# Refining an antibody Fv against a staphylococcal DNA-binding protein

A glutamate ends the target sequence, placing a negative charge beside a phenylalanine and a leucine. The target is the SSB domain of *Staphylococcus aureus* single-stranded DNA-binding protein.

Target sequence: MLNRTILVGRLTRDPELRTTQSGVNVASFTLAVNRTFTNAQGEREADFINIIVFKKQAENVNKYLSKGSLAGVDGRLQTRNYENKEGQRVYVTEVVADSIQFLE

Starting Fv: VH: EVQLVQSGAEVKKPGASVKVSCKASGYSFTNGIMHWVRQAPGQGLEWIGGIIPFIDIPKYRQKFQGRVTMTADTSTSTVYMELSSLRSEDTAVYYCARFVVLPKVGGEKITTLVWGQGTLVTVSS VL: DVQVTQSPSSLSASVGDRVTITCRSSQSFDDPIGISLLSWYLHKPGKAPQLLIYEASNRASGVPDRFSGSGSGTDFTLTISSLQPEDFATYYCMQSDSIVRTFGQGTKVEIK

All structures and effects on binding here are computed predictions, not measurements. Numbering is sequential along each chain; antibody residues are marked VH or VL, and unmarked residues belong to the target.

## Step 1

The starting design, our current lead, receives VH Val101→Ala / VL Pro32→Leu / VL Ser96→Glu. The valine rests against target Tyr64 and Phe102, the proline meets Asn34 and Ala46, and the serine grazes Arg10.

The combination is predicted to be neutral and is not kept. VL Leu32 reaches Glu45, Ala46 and Phe48, while VH Ala101 makes only light contact. VL Glu96 forms a salt bridge with Arg10 but approaches acidic Glu104, so gains and losses may cancel.

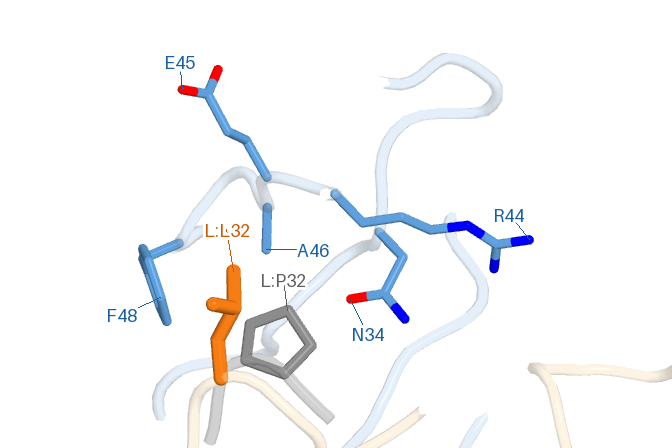
VL Pro32→Leu near Asn34, Glu45, Ala46 and Phe48, with the old side chain gray, the new one orange and target residues blue. Each close-up shows one of several predicted models, with close polar atoms joined by dashes; some don't hold up in repeat predictions, and the text doesn't count them.

## Step 2

VH Gly32→Asp / VL Ile33→Gln replaces a glycine brushing Phe102 and Leu103 and an isoleucine lying against Thr12.

The variant ranks far worse, and the model cannot place it reliably. An added charge beside hydrophobic residues could be responsible, but the two mutations cannot be separated.

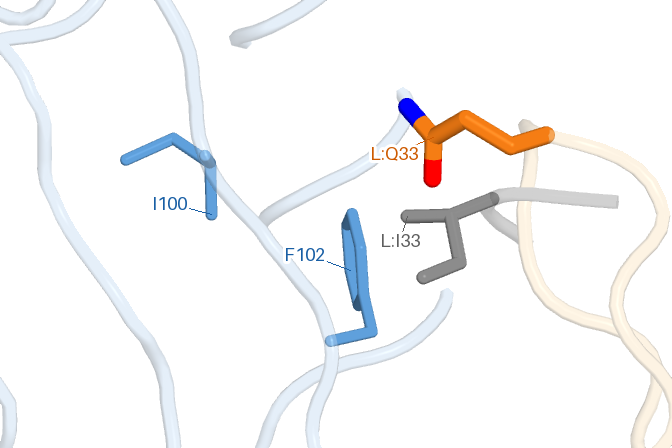
VL Ile33→Gln with Ile100 and Phe102, the earlier binder superimposed on the new pose.

## Step 3

VH Gly32→Leu / VH Ile33→Tyr alters the same glycine and its neighbor, which contacts Leu103.

The calculation strongly disfavors the pair, again finding no dependable binding orientation. Since both a charged and a nonpolar replacement of VH Gly32 accompany large losses, there may be little room for a side chain.

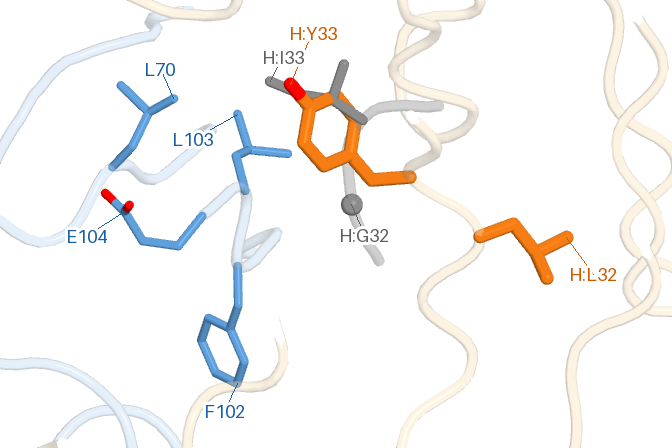
VH Gly32→Leu / VH Ile33→Tyr with Leu70, Phe102, Leu103 and Glu104.

## Step 4

In VH Phe99→Ser / VL Leu37→Arg, the original ring lies against Glu104 and the leucine against Arg10.

This pair is expected to reduce affinity. VH Ser99 only skims Leu103. VL Arg37 hydrogen-bonds to the Gly68 backbone but brings positive charge close to Arg10. Repulsion and lost ring contact plausibly outweigh the salt bridges gained elsewhere.

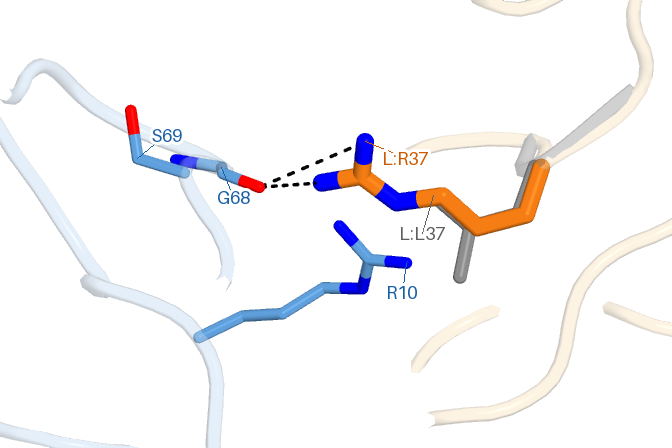
VL Leu37→Arg beside Arg10, Gly68 and Ser69.

## Step 5

VL Ile35→Leu / VL Ser98→Phe changes two lightly engaged residues, the isoleucine near Lys67 and Gly68 and the serine near Val8 and Leu70.

The variant ranks better and becomes the current lead. VL Phe98 settles against Val8, while VL Leu35 stays peripheral. VL Arg101 trades its hydrogen bond to the Glu104 backbone for a salt bridge with that residue. Better coverage of the hydrophobic strand surface is a likely explanation, although the phenylalanine is not tested alone.

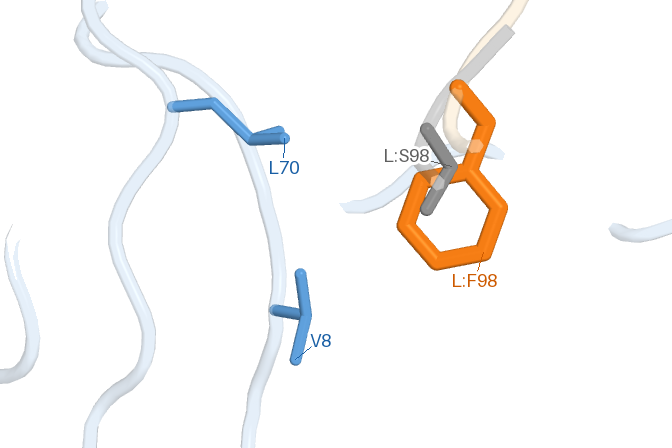
VL Ser98→Phe beside Val8 and Leu70.

## Step 6

Next comes VH Phe99→Tyr / VH Ile110→Arg / VL Gly34→Arg. Only the phenylalanine has a consistent target partner, Glu104.

The set is predicted to be slightly beneficial and is carried forward. The tyrosine preserves the ring's contact, and neither arginine engages the target persistently. The contacts do not explain the small gain.

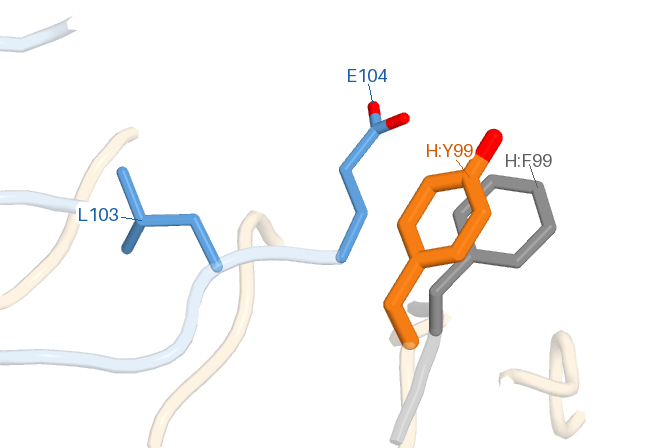
VH Phe99→Tyr beside Leu103 and Glu104.

## Step 7

The mutations are VH Thr111→Ile / VH Thr112→Asn / VL Asp97→Pro. The first threonine touches Glu104, the second has no regular partner, and the aspartate forms a salt bridge with Arg44.

The ranking is essentially unchanged, so the current lead stays. The bridge disappears and VH Ile111 only grazes Glu104, but VL Asp30 now contacts Glu43 and hydrogen-bonds to the Arg44 backbone, perhaps compensating.

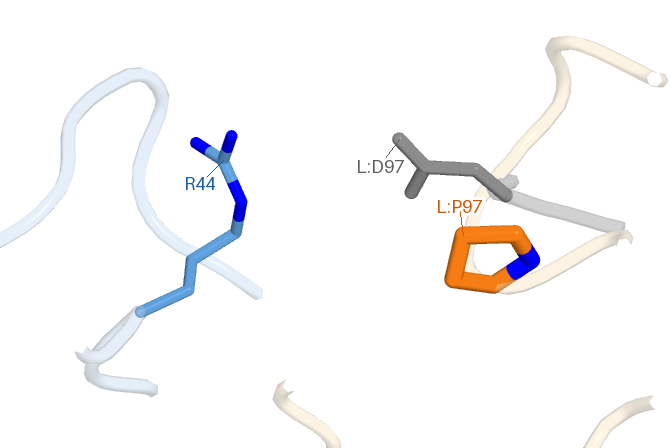
VL Asp97→Pro with Arg44.

## Step 8

VH Ser28→Thr / VH Val101→Leu / VL Leu35→Gly changes a serine outside the interface, a valine touching Tyr64, Phe102 and Glu104, and a leucine now resting on Gly68.

No clear change in affinity is expected, and the mutations are dropped. VH Leu101 retains Phe102 and Glu104, VL Gly35 disengages, and VL Asp31 gains polar contacts with Arg10 and Asn34. Together with step 1, this suggests that VH position 101 tolerates aliphatic side chains of different sizes.

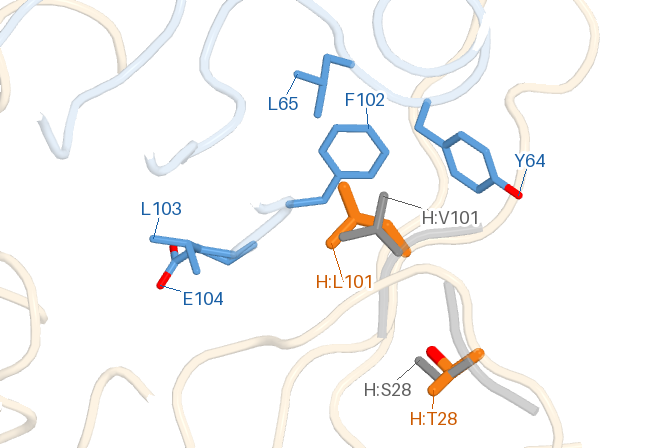
VH Val101→Leu / VH Ser28→Thr with Tyr64, Phe102 and Glu104.

## Step 9

VH Pro103→Trp / VH Lys104→Ser alters CDR-H3 where it meets a target helix. Both residues contact Lys63 and Tyr64, and the lysine hydrogen-bonds to the backbone of Asn62, Lys63 and Leu65.

By the model, this variant is far less likely to bind. VH Trp103 still meets Tyr64, but VH Ser104 loses contact altogether. A lysine's amino group suits the exposed carbonyls at a helix end, and serine is probably too short to substitute. The bulky tryptophan may also contribute.

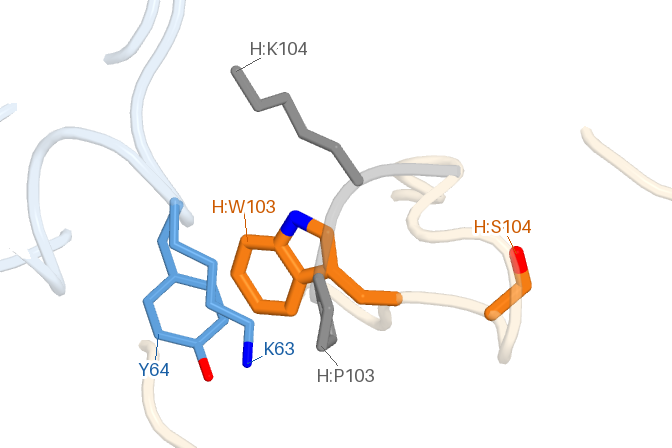
VH Pro103→Trp / VH Lys104→Ser with Lys63 and Tyr64, the earlier binder superimposed on the new pose.

## Step 10

VH Lys104→Tyr / VH Lys109→Tyr / VH Thr111→Val replaces the helix-binding lysine, a lysine that touches Ser66 in the starting design, and the threonine beside Glu104.

The set is predicted to be strongly deleterious, and no trustworthy complex emerges. Loss of the VH Lys104 hydrogen bonds would fit step 9, though the other mutations may share the blame.

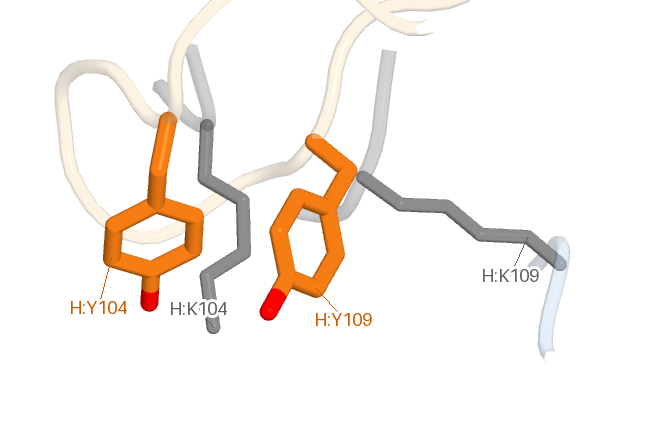
VH Lys104→Tyr / VH Lys109→Tyr, with the earlier binder overlaid on the new pose and no target residue near enough to draw.

## Step 11

VH Pro53→Ile / VH Glu108→Lys / VL Ile99→Pro changes three loop residues, none in sustained contact with the target.

The calculation favors the variant, which becomes the current lead. The new residues also stay off the target. However, VH Asn31 and VH His35 gain hydrogen bonds to the backbone of Phe102 and Glu104, respectively, and VL Phe98 reaches Leu70, although VL Arg101 loses its salt bridge. The benefit may be indirect, through altered loop shape.

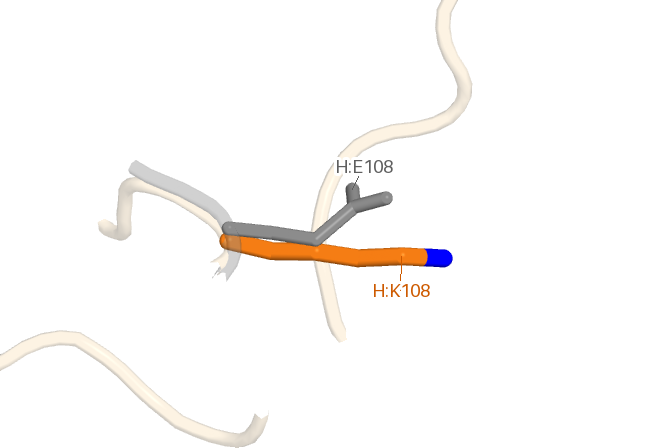
VH Glu108→Lys, with no target residue near enough to draw.

## Step 12

In VH Asn31→Ile / VL Glu55→Leu / VL Arg101→Lys, the outgoing asparagine bonds to the Phe102 backbone, the glutamate skims Lys67 and Gly68, and the arginine sits near like-charged Arg10.

The variant ranks worse and is set aside. All three replacements make only glancing contacts. Isoleucine cannot reproduce the amide's hydrogen bond, a possible cost that new contacts from VH Phe29 apparently fail to offset.

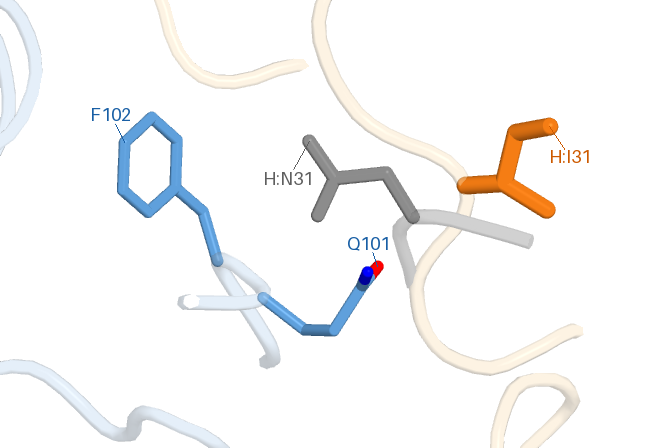
VH Asn31→Ile beside Gln101 and Phe102.

## Step 13

VH Lys104→Leu / VL Asp97→Tyr exchanges the lysine at the helix end and the aspartate paired with Arg44.

Reduced affinity is expected, and the current lead stands. VH Leu104 keeps the main-chain hydrogen bond to Lys63 and contact with Tyr64, but loses the bonds to Asn62 and Leu65. VL Tyr97 leans on Arg44 and hydrogen-bonds to Asn34. Leucine seems to mimic the lysine's hydrocarbon stem, which may explain a milder loss than in steps 9 and 10.

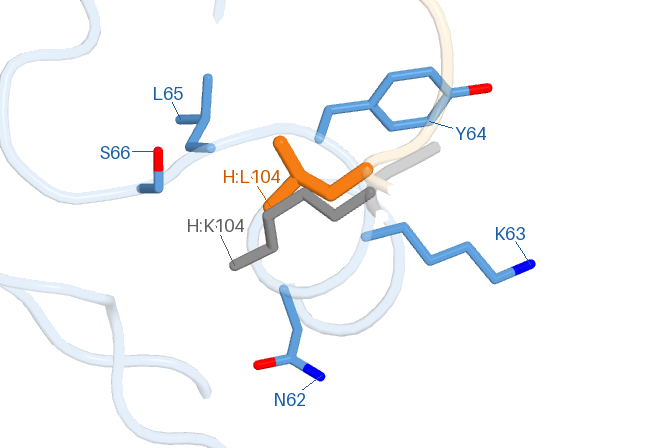
VH Lys104→Leu beside the target segment from Asn62 to Ser66.

## Step 14

VH Ile33→Trp / VL Asp97→Trp replaces the isoleucine against Leu103 and the same partner of Arg44.

The pair is predicted to be deleterious and is not retained. VH Trp33 meets Leu70 instead of Leu103, which also loses contact with VH Phe54. VL Trp97 lies against Arg44 while VL Asp30 takes over the salt bridge. Disturbed packing around Leu103 is a plausible cause, as is bulk at VL position 97.

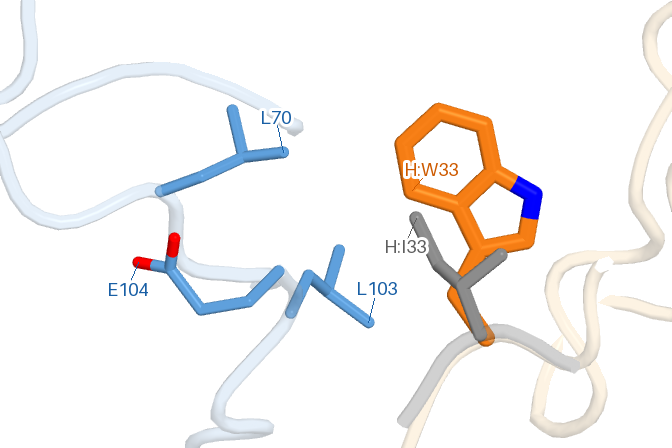
VH Ile33→Trp with Leu70, Leu103 and Glu104.

## The resulting design

The best design comes from step 11 and includes the mutations of steps 5 and 6. It ranks far better than the start, with a confidently predicted interface.

Final Fv: VH: EVQLVQSGAEVKKPGASVKVSCKASGYSFTNGIMHWVRQAPGQGLEWIGGIIIFIDIPKYRQKFQGRVTMTADTSTSTVYMELSSLRSEDTAVYYCARYVVLPKVGGKKRTTLVWGQGTLVTVSS VL: DVQVTQSPSSLSASVGDRVTITCRSSQSFDDPIRLSLLSWYLHKPGKAPQLLIYEASNRASGVPDRFSGSGSGTDFTLTISSLQPEDFATYYCMQSDFPVRTFGQGTKVEIK

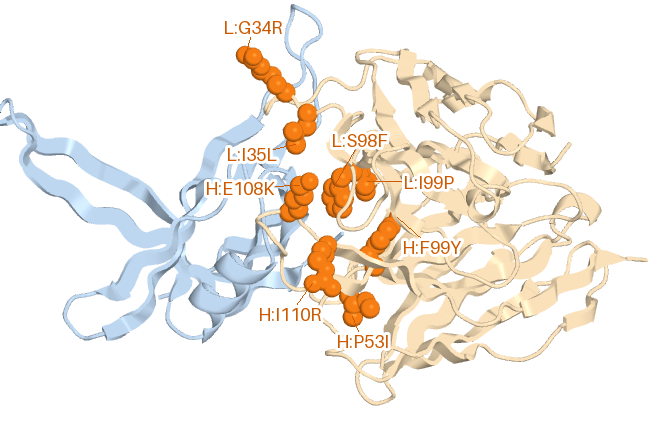
The final complex, with the target pale blue, the binder pale orange and side chains that differ from the start as orange spheres.

## What this target wants from a binder

Because the mutations come in groups, individual preferences remain inferences. The predictions most consistently favor lysine at VH 104, with its long stem against the helix and its tip bonding to the Asn62 and Leu65 backbone.

Around target residues 102–104, they favor hydrogen-bond donors at VH 31 and 35, glycine at VH 32, an aromatic ring at VH 99 and an aliphatic residue at VH 101. VH Ile33, VH Ile52 and VH Phe54 provide hydrophobic cover for Leu103. Along the strands, the favored design places VL Phe98 over Val8 and Leu70, and uncharged VL Leu37 against Arg10. The salt bridge from VL Asp97 to Arg44 appears replaceable.

The calculations argue against removing VH Lys104, adding a side chain at VH 32, placing large aromatics at VH 33 or VL 97, and bringing further positive charge up to Arg10.